The target was a DUF4442 domain-containing protein from Bacteroidota. The site considered here is a mostly helical surface where hydrophobic side chains lie among lysines and arginines.

Target sequence: MASSNTVTLPFDQSNPNIKKYIKQLKNPILQRIFLLFKLPSALFMGVRVRSVSPQEAKVTVPYSWRSQNPFKSTYFAAQAAAAEMSTGALAMLALQGRGKISMLITHMEGSYGKKANRTATFTCSDGDKVIQAVREAIETGEGRTITMLSIGTQIDQNGNEVEVSRFKFTWSFKVKQ

The starting design was a helical minibinder of 63 residues: MEEIYQMLVEFLEEVIEEMGLDDDDYSDEEIKEQFDRLSEKVKKNAGDKVPIILHIVKILRQF

Folding the sequences together gives this model.
Amino acid sequence: MASSNTVTLPFDQSNPNIKKYIKQLKNPILQRIFLLFKLPSALFMGVRVRSVSPQEAKVTVPYSWRSQNPFKSTYFAAQAAAAEMSTGALAMLALQGRGKISMLITHMEGSYGKKANRTATFTCSDGDKVIQAVREAIETGEGRTITMLSIGTQIDQNGNEVEVSRFKFTWSFKVKQ
Amino acid sequence: MEEIYQMLVEFLEEVIEEMGLDDDDYSDEEIKEQFDRLSEKVKKNAGDKVPIILHIVKILRQF
């Protein structure tokens, strides 16, 4: 009768659920199947997870007819979708094997500093922070929030990586009743 | 839908892993060659569904 306490287990990177989640996200076919069923709009825009670990995720969105705006650049919502996914991939990873925990965006901010007209890579490196926020939600039984930063870059014609946009997403976590 | 998704993932995971589709760089011909090299274990488990899996893979790569 000890199973009722499993929701308080610490994050463990050797956990098979975490390894399976990462493997599924890294495989380009399984990832597309996931998007088809869970986020078909992201699939249509060409949003792709390119790398994922407990600490960092990189997600791309191309500049193509599926992601364009009428001003010869990448649609603001397509950029936001890729940025959100880079934060959401880390948030979902932080929840693996830790019981029933709701997660939800309560706030977003975006700034668009340069024209995004090439494939943009959105990088979020806040994995340790979201792991801690989830741990605190479990330990206290209270909702916890974390604001995660995703920075969008593209490679220009000279091969230089330049920032085109940045986003903040505030995720809320609460243990489900 | 969640049941269909889970069934599809469970069914395809072993096939896709054996095919070595870890990258988007394969041509359609290279993908067909990987399908042709599937082990007897995978062909036995997948049965007549191998052509359907190939079509799913080709369609999804368009995105």
């Amino acid at each position: 009768m000890a199973s009722s306490n499993t929701v308080t287990l610490p994050f463990d990177q050797s956990n098979p659920n975490i390894k399976k989640y990462i493997k599924q996200l890294k495989n380009p076919i399984l990832q597309r199947i996931f998007l088809l069923f869970k986020l078909p709009s992201a699939l249509f825009m060409g949003v792709r997870v390119r790398s994922v670990s407990p600490q960092e995720a990189k997600v791309t969105v191309p500049y193509s007819w599926r992601s364009q705006n009428p001003f010869k650049s990448t649609y603001f919502a397509a950029q936001a979708a890729a940025a959100e996914m880079s934060t959401g991939a880390l948030a979902m990873l932080a929840l693996q094997g830790r019981g029933k925990i709701s997660m939800l965006i309560t706030h977003m901010e975006g700034s668009y500093g340069k024209k995004a007209n090439r494939t943009a890579t959105f990088t979020c490196s806040d994995g340790d922070k979201v792991i801690q926020a989830v741990r605190e939600a479990i330990e206290t039984g209270e909702g916890r929030t974390i604001t995660m930063l995703s920075i969008g870059t593209q490679i220009d014609q000279n091969g230089n990586e330049v920032e085109v946009s940045r986003f903040k997403f505030t995720w809320s976590f609460k243990v489900k009743q | 839908m969640e049941e269909i998704y889970q069934m599809l993932v469970e069914f395809l995971e072993e096939v896709i892993e054996e095919m070595g589709l870890d990258d988007d760089d394969y041509s359609d011909e290279e993908i067909k060659e990987q399908f042709d090299r599937l082990s007897e274990k995978v062909k036995k488990n997948a049965g007549d569904k191998v052509p359907i899996i190939l079509h799913i893979v080709k369609i999804l790569r368009q995105f």

All structures and binding effects here were computed rather than measured, so treat them as plausible predictions. Each mutant was made from and compared with the best design at that point, the parent. Mutations always refer to the binder.

D28E, in helix 2, was likely an improvement. The starting design had no reliable placement on the target, and this mutant gained one. E28 itself made no consistent contact, so direct interactions did not explain the gain, though glutamate's greater helix propensity may have helped. This became the parent.

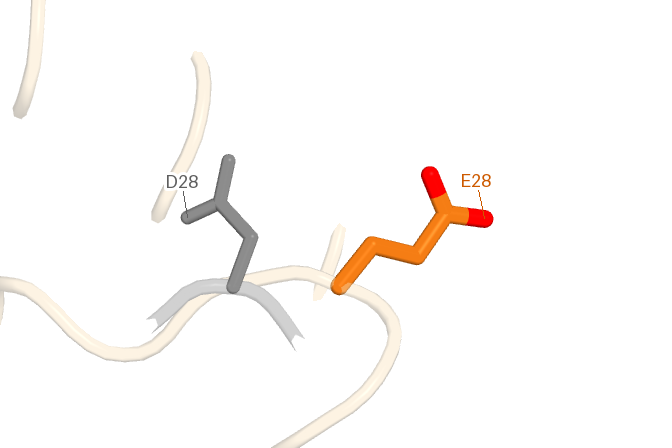
D28E, with no target residue near enough to draw; close-ups show old side chains in gray, new ones in orange and target residues in blue. In every panel, a dashed line is a polar contact in that particular model; some don't hold up in repeat predictions, and the text doesn't count them.

After Y5R, in helix 1, the predicted affinity was lower. The tyrosine had rested against target I33, F34 and F37, and the mutant could not be placed reliably. A charged side chain presumably suited that hydrophobic patch poorly.

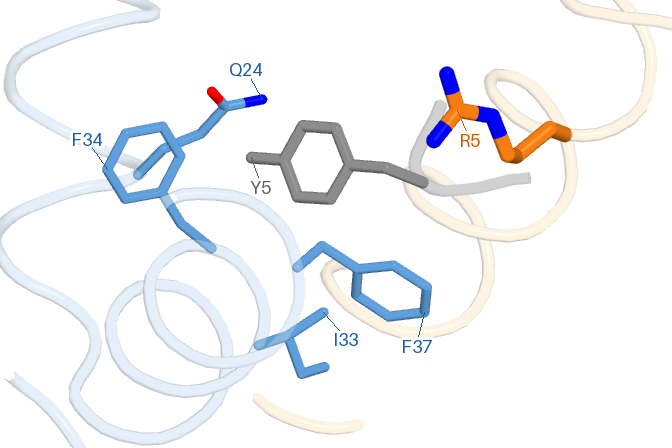
Y5R, overlaid on the parent's pose, with target Q24, I33, F34 and F37.

The L60F mutant, altered in helix 3, was expected to bind less tightly than the parent. L60 had leaned on target R32 and formed a backbone hydrogen bond with it. With phenylalanine no clear binding mode emerged, perhaps because the rigid ring fitted badly.

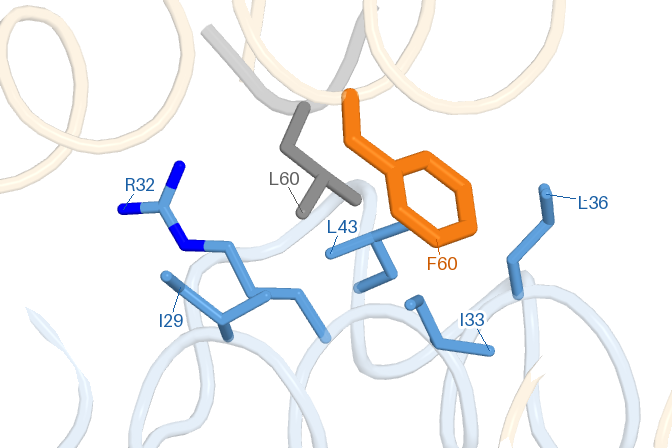
L60F with target I29, R32, I33, L36 and L43.

After D22W and F63G, both outside the helices, the binder was predicted to bind more loosely. D22 had only grazed target N27 and P28, whereas the terminal F63 had covered target L43 and F44. The placement became uncertain. Losing the ring seemed the likelier cause, but the mutations were not separated.

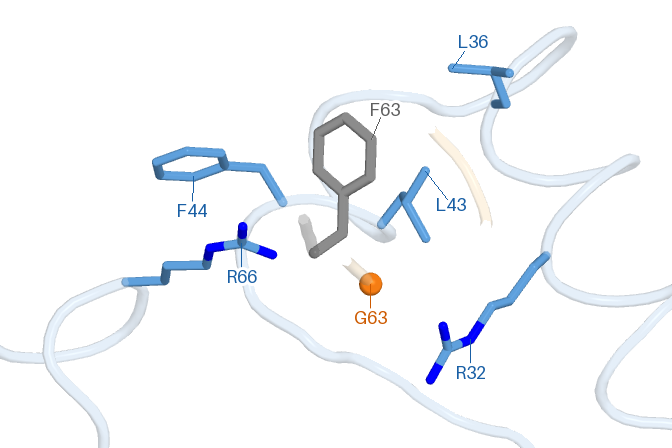
F63G with target R32, L36, L43, F44 and R66.

L12I with E17F, both in helix 1, was likely a wash. L12 had just brushed target I33, while isoleucine settled against both L30 and I33. F17, however, gave up the glutamate's salt bridge to target K23 and found no replacement. Gain and loss may have cancelled, and the parent stayed.

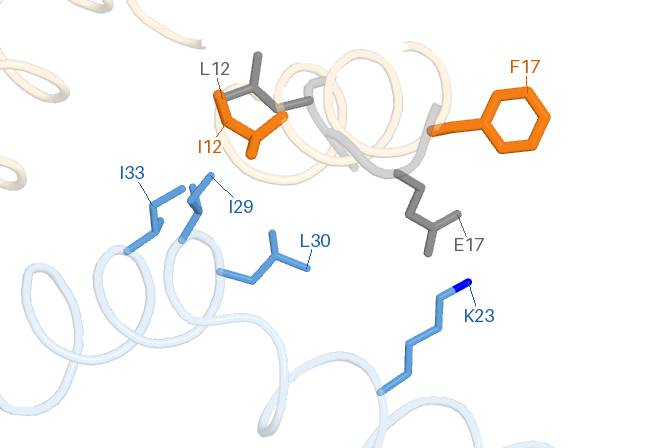
L12I and E17F with target K23, I29, L30 and I33.

After E17Y, L21V and V57R, the predicted affinity was much lower, with no dependable pose. In the parent, E17 had paired with target K23, loop residue L21 had contacted target N27 and I29, and V57 in helix 3 had skimmed I29. A charge near that isoleucine could have been costly, though any of the three might have contributed.

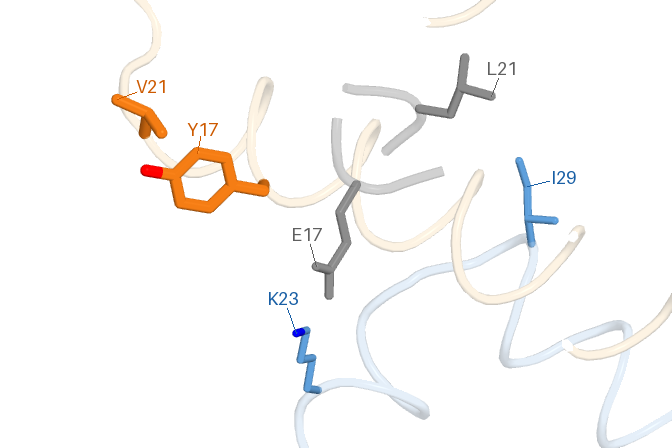
L21V and E17Y, overlaid on the parent's pose, with target K23 and I29.

The L38I and I59F mutant was expected to bind more tightly than the parent. Neither position had held a steady contact before. Now I38 in helix 2 met target I29, and F59 in helix 3 reached target L36, plausibly burying more hydrophobic surface. Binder E28 also gained a salt bridge to target R32. Both mutations were carried forward.

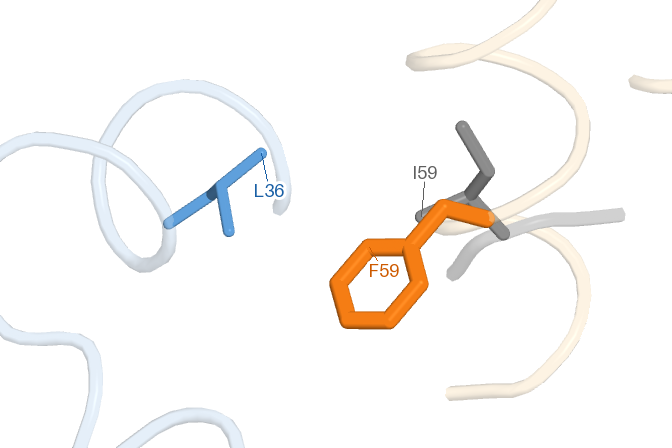
I59F with target L36.

After I16M and Y26V, the binder was predicted to bind tighter. M16 in helix 1 kept the isoleucine's contacts with target I29 and L30. In the loop, Y26 had touched only target P28, while V26 reached I29 too, as did binder I31. The smaller residue may have let this region close around I29. Both mutations were kept.

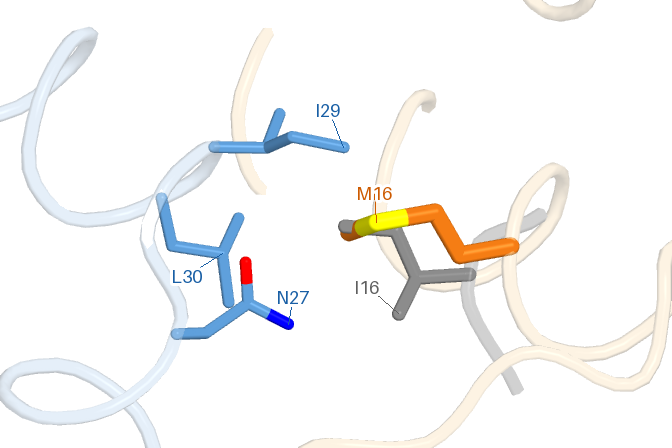
I16M with target N27, I29 and L30.

L12V with L60F was likely a large setback. V12 added target I29 and L30 to its I33 contact, and F60 retained target R32, I33 and L36, but binder M16, D23 and V26 each lost a contact. Those shifts did not clearly explain so large a drop. L60F was the stronger suspect, having already fared poorly alone.

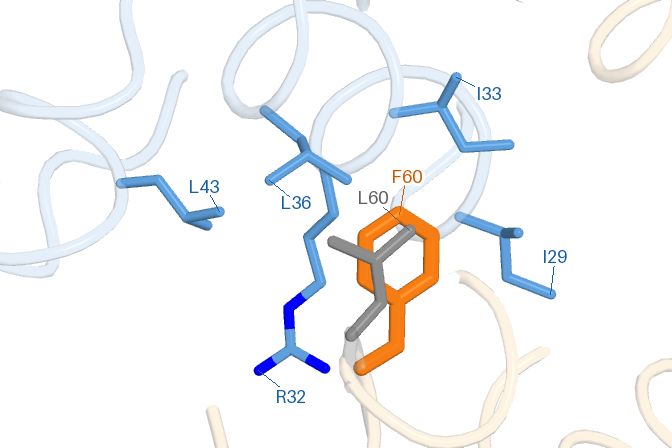
L60F with target I29, R32, I33, L36 and L43.

After L12V and F35W, the predicted affinity was about the same. V12 again touched target I29, L30 and I33, and the larger ring in helix 2 added target P28 to I29 and R32. Binder D22 gained a salt bridge to target K23, but binder K32 approached the like-charged target R32 and some packing disappeared. These changes apparently balanced, and the parent stayed.

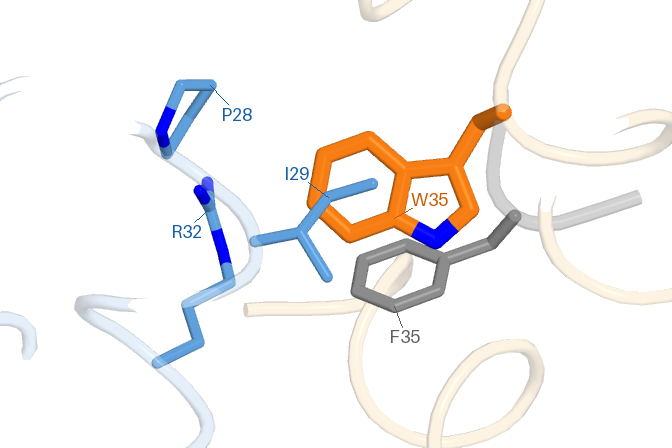
F35W with target P28, I29 and R32.

The Y5M and V26Y mutant was expected to bind far less tightly than the parent. M5 kept target F34, F37 and K38 but lost I33. With tyrosine restored at 26, both that residue and binder I31 lost target I29, and binder E28 lost its salt bridge to target R50. Both hydrophobic patches therefore seemed less well covered.

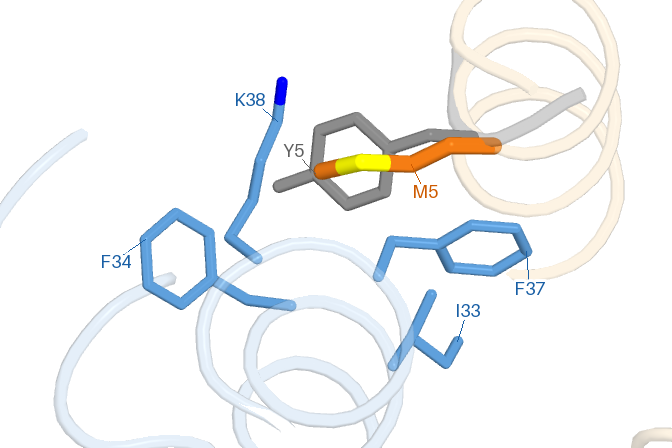
Y5M with target I33, F34, F37 and K38.

After F35E, F59N and F63Y, the binder was predicted to bind much more loosely, and its position was unresolved. F35 had lain against target I29 and R32, F59 against L36, and F63 against L43, F44 and R66. Making all three more polar probably removed too much hydrophobic contact, though individual effects could not be assigned.

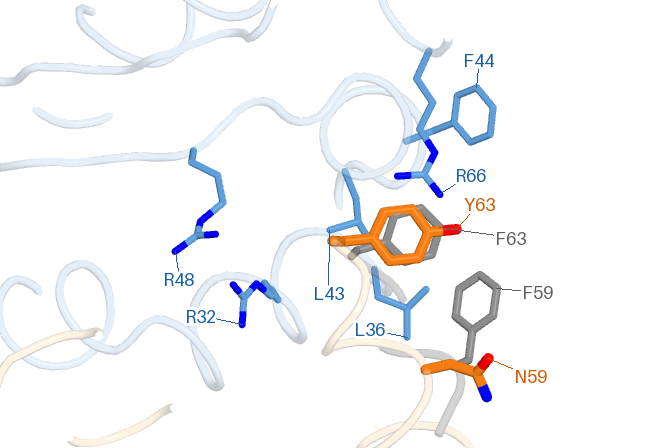
F63Y and F59N with target R32, L36, L43, F44, R48 and R66.

E13K with F63I was likely a major setback. K13 in helix 1 still touched target L30 but lost the hydrogen bond to Q24, and it brought positive charge to a basic site. I63 kept the ring's packing partners, but the backbone hydrogen bonds to target R32 and R48 gave way to one with R66. Either polar change could have mattered.

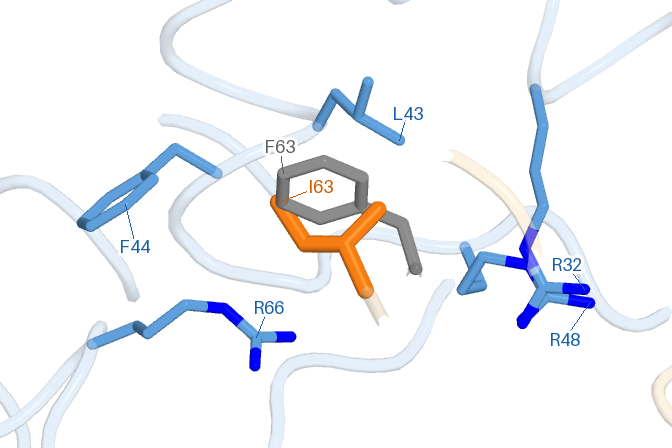
F63I with target R32, L43, F44, R48 and R66.

After V26R and F59W, the computed affinity was far lower, and no convincing complex formed. V26 had sat against target P28 and I29, and F59 against target L36. Arginine plausibly mismatched a nonpolar spot surrounded by positive charge, and tryptophan may have been too bulky.

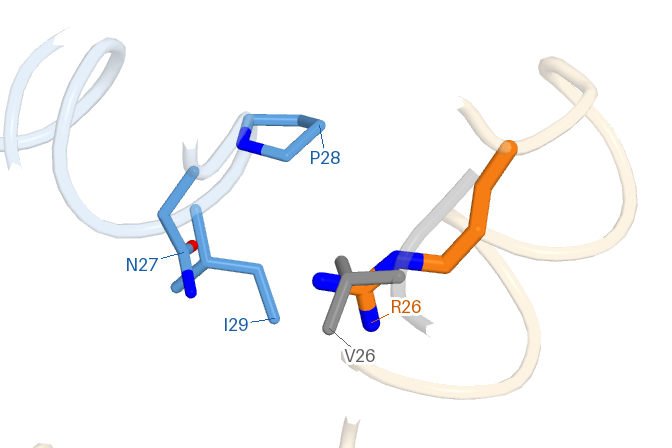
V26R, overlaid on the parent's pose, with target N27, P28 and I29.

The E28V, F35V and F59E mutant was expected to bind much less tightly than the parent, and it had no trustworthy pose. It removed the carboxylate bridging target R32 and R50, shrank the side chain against target I29 and R32, and put a charge where F59 had met target L36. Each was a plausible cost.

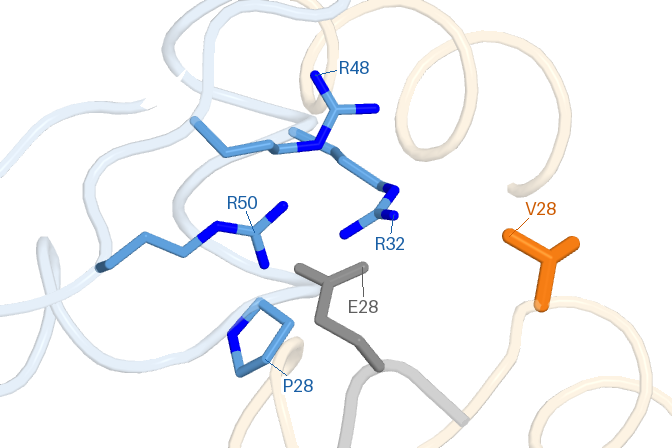
E28V, overlaid on the parent's pose, with target P28, R32, R48 and R50.

After L12V, F35W and V57L, the binder was predicted to bind tighter. Position 12 moved from target I33 to I29 and L30, while W35 kept the phenylalanine's partners, target I29 and R32. Those two mutations had been neutral on the same parent, which pointed to V57L as the difference. V57 had no steady contact and L57 only grazed target I29 and I33, so better packing within the binder may have contributed. All three were carried forward.

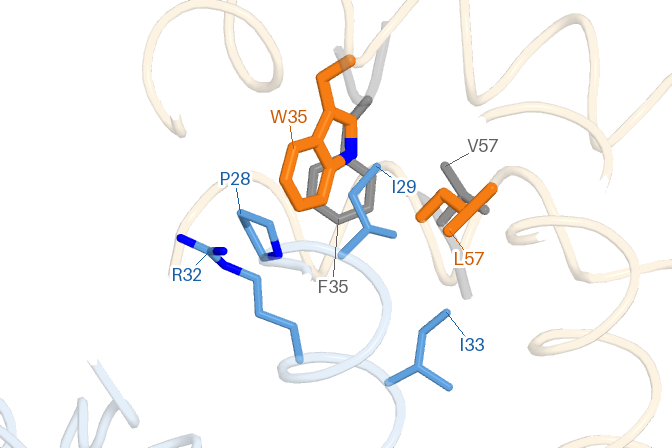
F35W and V57L with target P28, I29, R32 and I33.

E28K with L57I and F59E was likely a severe setback. E28 had formed salt bridges with target R32, R48 and R50, and lysine made none, presumably being repelled. Positions 57 and 59 also lost their light hydrophobic contacts. The charge reversal was the most obvious explanation, although it was not tested alone.

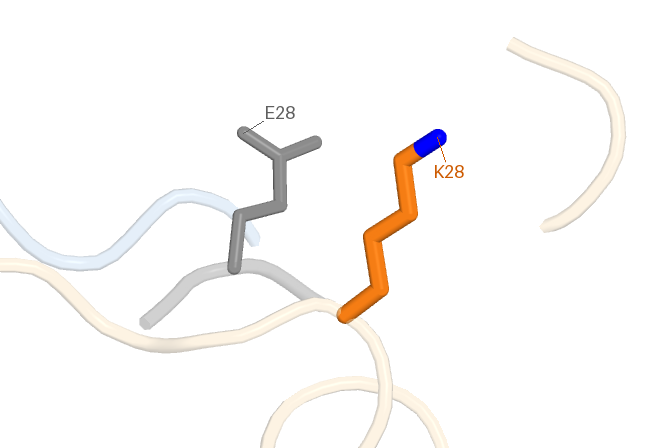
E28K, with the parent overlaid on the new pose and no target residue near enough to draw.

After I31V, in helix 2, the predicted affinity was lower. Isoleucine had contacted target P28 and I29, whereas valine contacted P28 and R32. Binder V12 and M16 lost I29 as well, suggesting that trimming a single carbon loosened the cluster around it.

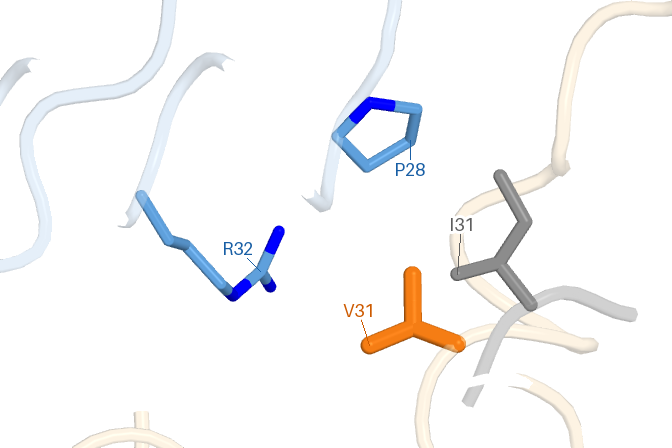
I31V, with the parent overlaid on the new pose, beside target P28 and R32.

The E13H and D24Y mutant was expected to bind far less tightly than the parent. H13 lost the hydrogen bond to target Q24 and scarcely reached L30. In the loop, Y24 lost the salt bridge to target K26, and binder D22 parted from target K23. Removing two acids probably weakened the match to this lysine-rich stretch.

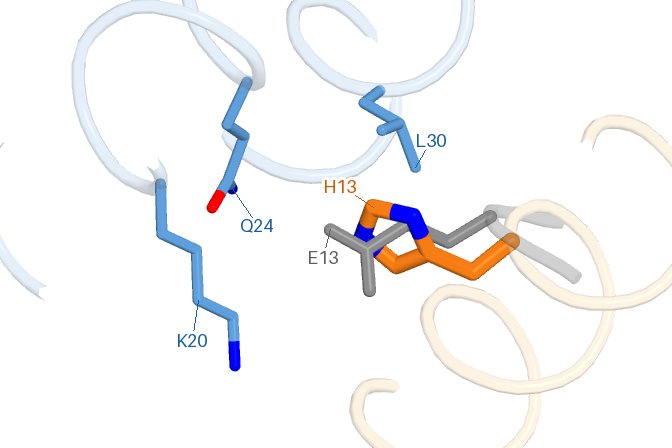
E13H with target K20, Q24 and L30.

The best design overall carried L12V, I16M, Y26V, D28E, F35W, L38I, V57L and I59F. It had a confidently modelled interface and was predicted to bind far better than the start.

Final sequence: MEEIYQMLVEFVEEVMEEMGLDDDDVSEEEIKEQWDRISEKVKKNAGDKVPIILHILKFLRQF

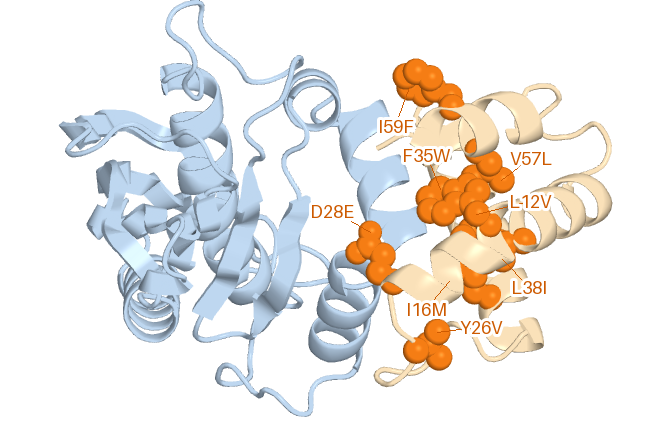
The final complex, with the target in pale blue, the binder in pale orange and side chains that differ from the start as orange spheres.

Overall, the predictions favored hydrophobic cover for target I29, L30, I33, L36 and F37, bordered by acids. On the binder, that meant tyrosine at 5 against target I33, F34 and F37, and a cluster of V12, M16, I31, I38 and an aromatic residue at 35 around target I29. They also favored valine at 26, leucines at 57 and 60, and phenylalanines at 59 and 63, though many of these preferences came from combined mutations. Among the acids, binder E28 faced target R32, R48 and R50, E13 hydrogen-bonded to target Q24, and D22 and D24 paired with target K23 and K26. The changes to avoid, by these predictions, were removing or reversing those charges, putting charged residues on the hydrophobic patches, shortening I31 and enlarging L60 to phenylalanine.